# Recognizing a helical surface on an ArsR family regulator

An ArsR family transcriptional regulator from Archaeoglobi poses a problem of mixed chemistry. Its helices display aromatic and aliphatic side chains next to histidines and charged groups, so a binder has to cover nonpolar surface while leaving polar atoms with either a partner or access to water.

Target sequence: MSKWEEFSHSIDSSREYHERYHRALNNPKRREILKLLASGLSEDEIIRKLGLSRAEFDYHIQILIQGFCLERKDGRLVLTKEGNIINYL

Starting design, a helical minibinder of 94 residues: SDEYFPILIFLKSSLYMVKDPKAKKVYEKVFEKVFDLLQVAEKVNVTEEELEVIKEIVKTFFNLMNQEELDEKKVEELKKMIEDLKKKLEEKLQ

The two are predicted to dock like this:
């Protein structure tokens, strides 16, 4: 079975998975945060650039993590494969 | 390569959230066309110009699915963009 055939069979993930992923990316601020993270800006640089409080930033980060776009590795935010969709938005 | 899978997953997620059954049926057909396009794109060398068309297709489809009402004219324009690019990429397979 090819990679594409396996993917075709698996694309019908649960409704919950799709709701989380859509929610994460269906917000202009979260898309901008992902773009800036992908460009290499630090959390503090992003907060300052976007005029966010720390609480607002953390709120968005949690939604992006719950939506599979980000993870923390050794305290650092890292884009996942799912988060790399930002290169197309 | 699995570069295009996140695109398909994202668009499928957006499609899941479409509430209007009529619009959802229309967008399901557009999704099938995007799926077929990206299946071809994975098999060929995609230029930067062609990649920019893919990005425009993804952005346009996402924005259409987020509109309250179905814009049939833009849907037909999007279908044409998808089919035109697919034909161009298929020529690379010959």
């Amino acid at each position: 079975m090819s990679k594409w055939e396996e993917f075709s069979h698996s694309i019908d993930s649960s409704r919950e998975y799709h709701e989380r992923y859509h929610r994460a990316l269906n917000n202009p601020k979260r898309r901008e945060i992902l773009k800036l993270l992908a460009s290499g800006l630090s959390e503090d640089e992003i907060i300052r650039k976007l005029g966010l409080s720390r609480a607002e930033f953390d709120y968005h980060i949690q939604i992006l993590i719950q939506g599979f776009c980000l993870e923390r590795k050794d305290g650092r935010l890292v884009l996942t494969k799912e988060g790399n969709i930002i290169n197309y938005l | 390569s699995d570069e295009y899978f996140p695109i398909l997953i994202f668009l499928k997620s957006s499609l899941y959230m479409v509430k209007d059954p009529k619009a959802k049926k229309v967008y399901e057909k557009v999704f099938e066309k995007v799926f077929d396009l990206l299946q071809v794109a994975e098999k060929v060398n995609v230029t930067e110009e062609e990649l920019e068309v893919i990005k425009e297709i993804v952005k346009t489809f996402f924005n259409l699915m987020n509109q309250e009402e179905l814009d049939e004219k833009k849907v037909e324009e999007l279908k044409k963009m998808i089919e035109d690019l697919k034909k161009k990429l298929e020529e690379k397979l010959q």

All structures and binding changes here are computed, not measured, and reflect how a structure prediction model rates each variant's interface.

The binder's first helix supplies most of the starting contacts. Its second helix lies by target W4, and its third reaches target N26, Y88 and L89. Each candidate is made from, and compared with, the current lead, the best design up to that point.

## The nonpolar core and the tryptophan flank

The first candidate combines I7L, F10L, L38P and E42T, and its predicted binding is weaker. In the first helix, binder L7 keeps the contacts with target I85 and Y88, but L10 reaches only target Y21, L25 and L89, where phenylalanine also met I85. In the second, P38 rests against target W4, while T42 gives up the glutamate's packing and hydrogen bond there. A smaller core residue, a proline within a helix and the lost bond are all plausible costs. The starting design remains the lead.

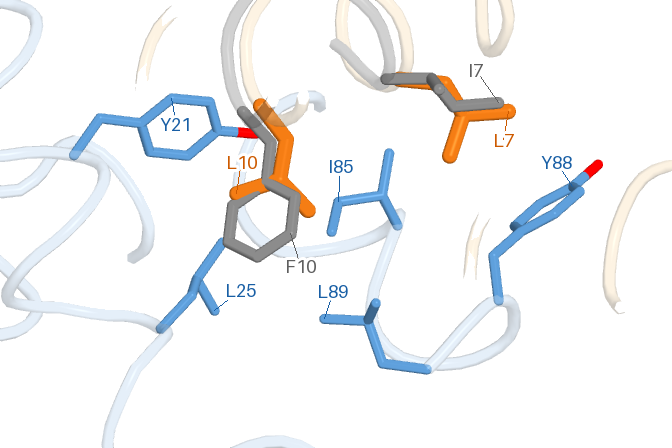
Binder substitutions F10L and I7L, with old side chains in gray, new ones in orange, and target Y21, L25, I85, Y88 and L89 in blue. Each close-up shows one of several predicted models, with close polar atoms joined by dashes; the text goes by what most predictions agree on, which may be fewer bonds.

With F35R, the modelled interface improves, and this candidate becomes the current lead. The second-helix phenylalanine lay against target W4, F7 and S8, whereas arginine meets only W4. Arginine can offer a partly exposed site both a nonpolar stem and a water-loving tip, but the contacts alone do not explain the gain.

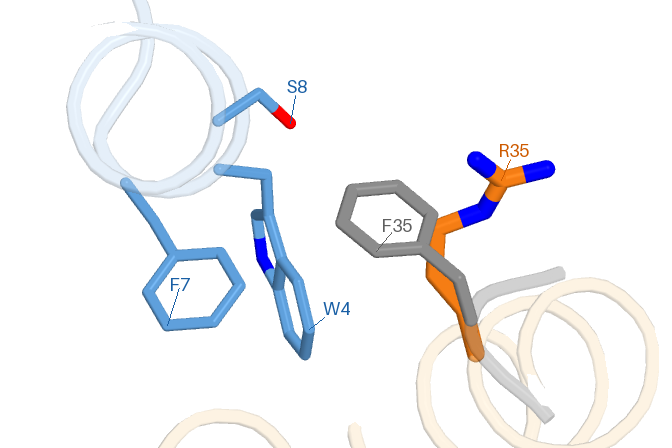
Binder substitution F35R beside target W4, F7 and S8.

Q39E is predicted to be harmless but brings no clear benefit, so it is not kept. Glutamine and glutamate both lie against target W4 from the second helix, which suggests that this contact depends little on the terminal group.

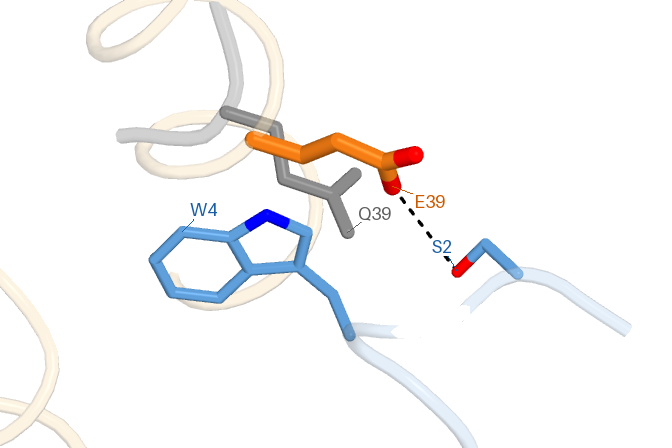
Binder substitution Q39E with target S2 and W4.

## The histidine patch and the rim

A candidate carrying S13R, S14G, E42D and L51P is predicted to bind far more weakly. In the lead, binder S13 fits against target H18 and Y21 and hydrogen-bonds to H18, S14 grazes target H22, and E42 and L51 meet target W4 and Y88, respectively. The variant cannot be placed reliably, so its contacts are unknown. Arginine may crowd the serine's site, and glycine and proline may each unsettle a helix.

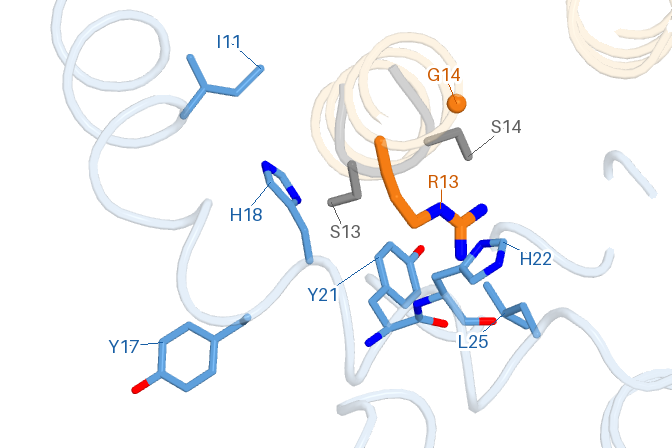
Binder substitutions S13R and S14G near target H18, Y21 and H22.

F62L, in the third helix, underperforms in silico. The phenylalanine only brushes target L25, N26 and R31, and leucine brushes L89 instead. Elsewhere, binder F10 loses target L89 and binder N66 loses its hydrogen bond to target N26, although binder P6 gains target I85. The ring may matter by positioning its neighbours, and it stays.

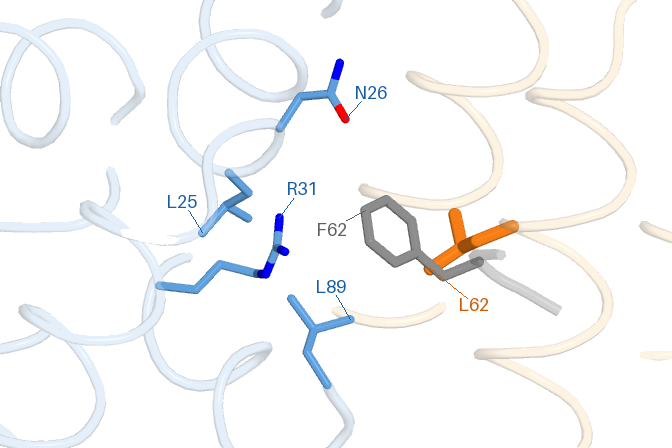
Binder substitution F62L among target L25, N26, R31 and L89.

Together, E3L, P6W, R35S and F62N leave predicted binding about the same. Binder L3 trades a hydrogen bond to target Y88 for nonpolar contact with I85 and Y88, and W6 lies along target K81 and E82, where proline made only glancing contacts in the area. Binder S35 and N62 have no lasting partners, and other contacts with target W4 and F7 fall away. Gains and losses may cancel, and the lead is unchanged.

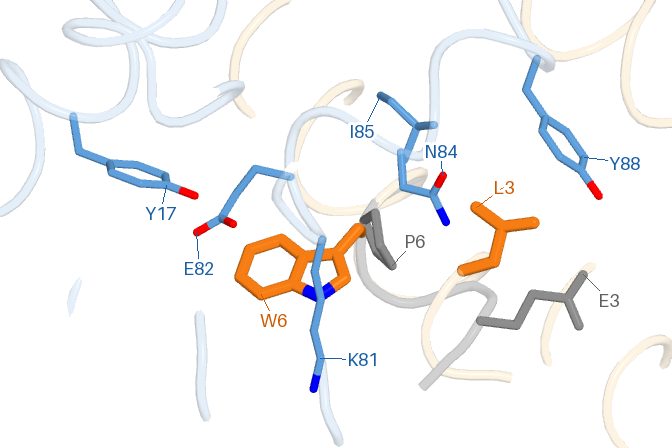
Binder substitutions P6W and E3L with target K81, E82, I85 and Y88.

With M17F, E42R, I54V and F62I, the modelled interface deteriorates sharply. Binder F17 adds target H18 to the methionine's contacts with E19 and H22, and R42 still meets target W4. However, V54 loses a faint contact with target Y88, I62 merely skims target L89, binder S13 parts from target Y21, and the bond from binder N66 to target N26 disappears. That last loss echoes F62L, though the decline cannot be assigned to one substitution.

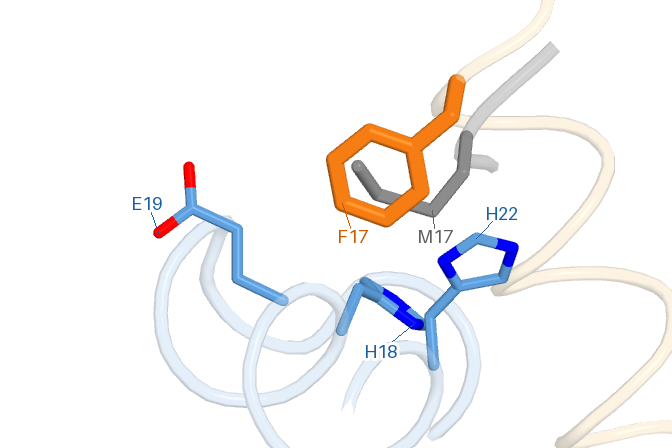
Binder substitution M17F facing target H18, E19 and H22.

## The surface beneath the first helix

The set E3N, I9V, F10L and K55V is predicted to be very harmful, and no dependable bound arrangement emerges. In the lead, binder E3 and K55 both engage target Y88, while I9 and F10 cover the nonpolar surface around target Y21. Shrinking adjacent core residues while altering the partners of Y88 may remove too much at once. F10L has now appeared in two weaker candidates, both with other changes.

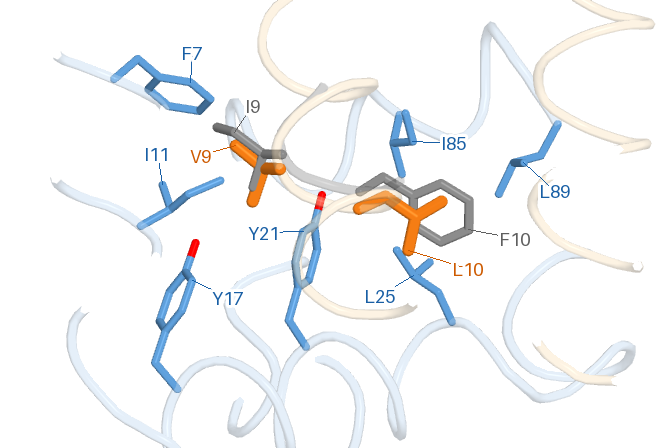
Binder substitutions F10L and I9V against target F7, Y17, Y21, L25, I85 and L89.

I9T performs about as well as the current lead in silico and is not adopted. Threonine retains the contacts with target Y17 and Y21 but no longer reaches F7. Binder position 9 appears to tolerate a smaller branched side chain, even one bearing a hydroxyl.

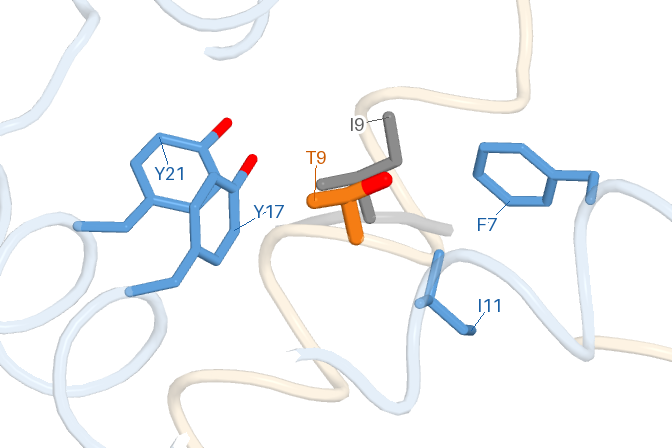
Binder substitution I9T with target F7, I11, Y17 and Y21.

After I7Y, predicted binding is far weaker. The isoleucine nestles against target I85 and Y88, whereas the tyrosine variant has no trustworthy placement on the target. A reasonable inference is that a long, rigid ring does not fit a space suited to a compact aliphatic group.

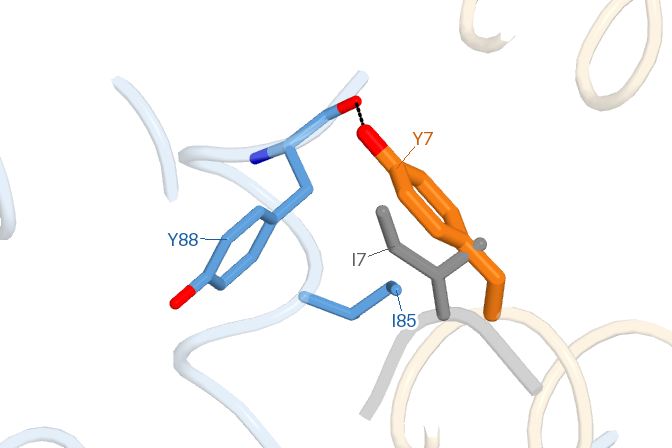
Binder substitution I7Y beside target I85 and Y88.

A candidate carrying P6Y, I9V, S14E and N66Q is predicted to bind far more tightly, and all four substitutions pass into the current lead. Binder Y6 lies against target K81 and E82, whose methylene groups offer a ring some nonpolar surface. Replacing proline may also steady the first helix. Binder E14 reaches target H22, which serine hardly touched, and forms a hydrogen bond with it. V9 preserves the contacts with target F7, Y17 and Y21, while Q66 gives up the bond to target N26. Binder E3 and F62 also settle against target Y88 and L89, respectively. The new contacts make positions 6 and 14 plausible contributors, but neither is tested alone.

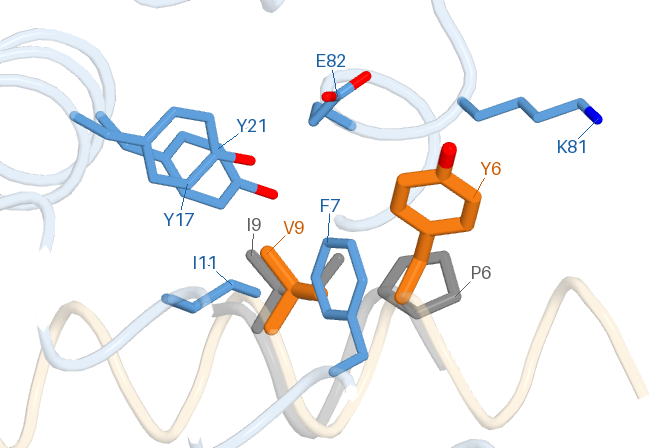
Binder substitutions I9V and P6Y with target F7, Y17, Y21, K81 and E82.

The combination D2W, F5L, E42M and K55Y underperforms severely in silico and yields no reliable complex. Tryptophan cannot reproduce the salt bridge from binder D2 to target K81, and leucine removes the ring that F5 sets against target W4 and F7. The other substitutions alter residues touching target W4 and Y88. Any of these changes could contribute.

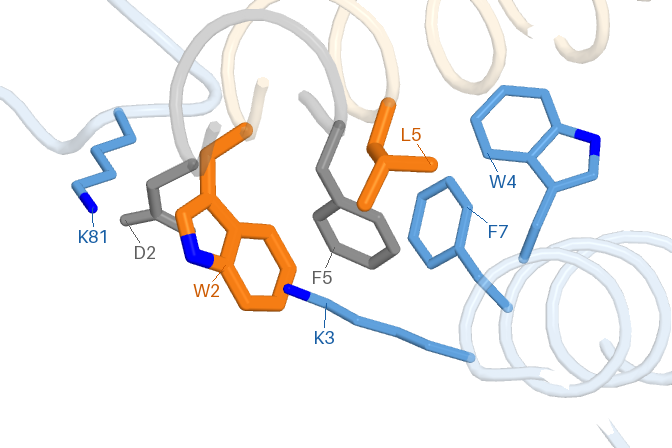
Binder substitutions F5L and D2W near target K3, W4, F7 and K81.

I7F makes predicted binding much weaker. The ring touches target I85 as well as Y88, the isoleucine's partner in the current lead. Yet binder V58 loses target Y88, and the distant salt bridge from binder K12 to target D12 breaks. As with tyrosine, bulk seems to be the difficulty, perhaps shifting the binder as a whole.

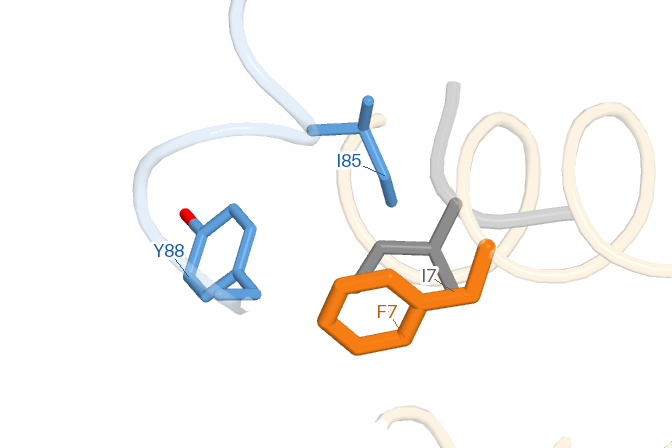
Binder substitution I7F beside target I85 and Y88.

## Around target H18 and H22

M17T is predicted to be harmful. From the end of the first helix, methionine spans target E19 and H22, whereas threonine reaches only H22. The shorter side chain probably covers too little of this surface.

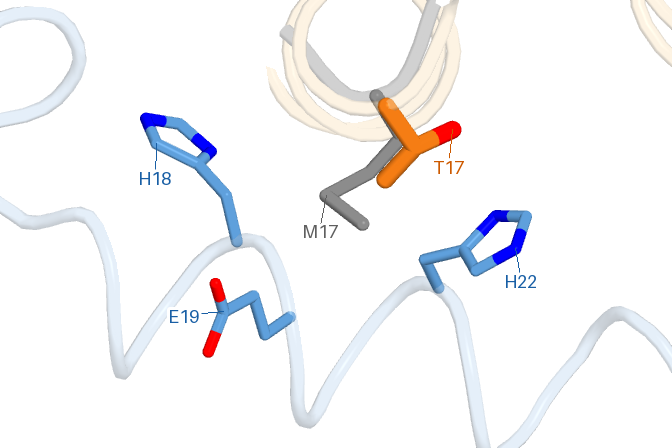
Binder substitution M17T facing target H18, E19 and H22.

Under Y6P, V9I, E14H and R35H, the modelled interface deteriorates greatly. Binder P6 meets target K81 and I85 but not E82, and H14 touches target H22 without the glutamate's hydrogen bond. I9 keeps the valine's partners and H35 moves closer to target W4, while binder E3 and V58 lose packing against target Y88 and binder F5 loses W4. The result is consistent with a role for Y6 and E14, without separating them from the other changes.

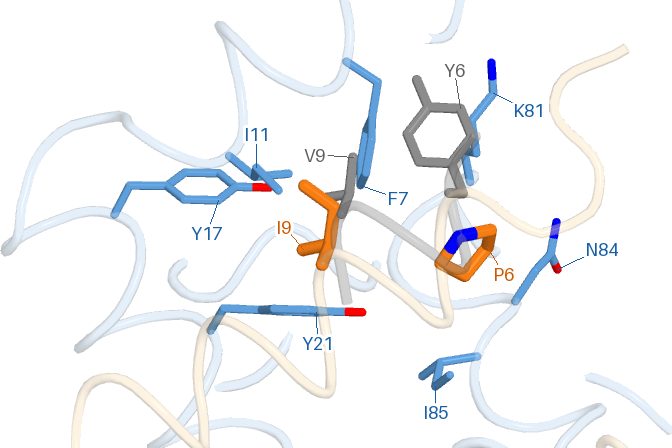
Binder substitutions V9I and Y6P with target F7, Y17, Y21, K81 and I85.

The S13H candidate is predicted to bind much more weakly. Histidine keeps the serine's hydrogen bond to target H18 and contact with Y21, and extends to target F7, I11 and Y17. At the same time, binder V9 loses target Y17 and Y21, and binder K12 loses its salt bridge to target D12. The larger residue appears to gain its contacts by displacing its neighbours.

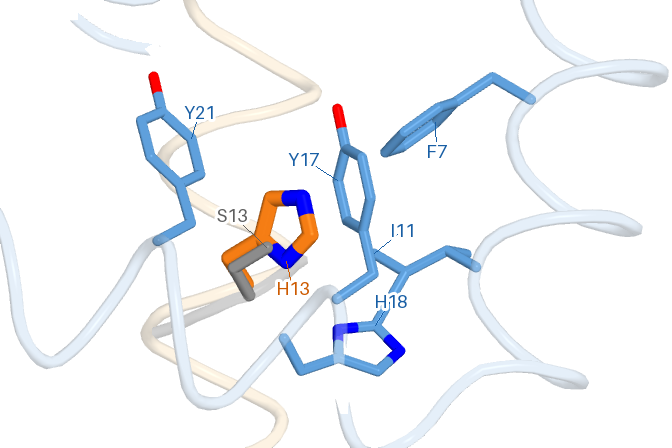
Binder substitution S13H among target F7, I11, Y17, H18 and Y21.

## The interface as a whole

The best design carries P6Y, I9V, S14E, F35R and N66Q. Its interface is modelled with confidence, and its predicted binding is far stronger than that of the starting design.

Final sequence: SDEYFYILVFLKSELYMVKDPKAKKVYEKVFEKVRDLLQVAEKVNVTEEELEVIKEIVKTFFNLMQQEELDEKKVEELKKMIEDLKKKLEEKLQ

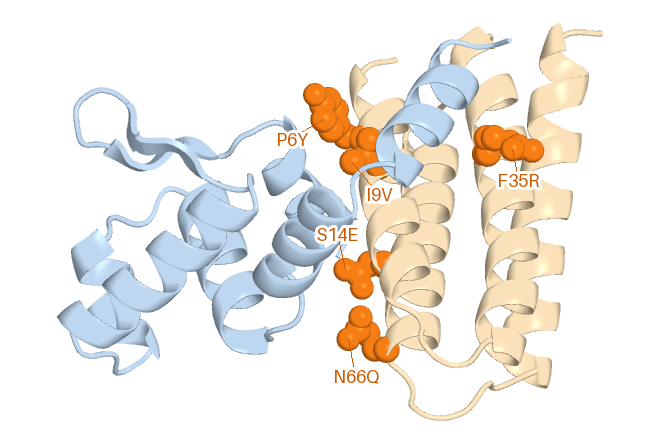
The final complex, with the target in pale blue, the binder in pale orange and side chains that differ from the start as orange spheres.

The predictions favor a binder whose first helix carries the interface with closely fitted nonpolar side chains. Binder F5 covers target W4 and F7, a compact aliphatic residue at 7 meets target Y88, a small branched residue at 9 meets target Y17 and Y21, and F10 spans target Y21, L25, I85 and L89. Methionine is preferred to threonine at binder position 17, and phenylalanine to leucine at 62. At 35, arginine is preferred to phenylalanine.

Around this core, the favored design pairs polar groups: binder D2 with target K81, binder K12 with target D12, and a small serine at 13 with target H18. It also sets a tyrosine at 6 against target K81 and E82 and a glutamate at 14 against target H22, although the evidence supports these only as part of a group.

The predictions argue most directly against aromatic rings at binder position 7 and added bulk at 13, and more tentatively against shrinking F10 or putting proline inside a helix. On this target, they favor a side chain that preserves its neighbours' contacts over one that simply makes more of its own.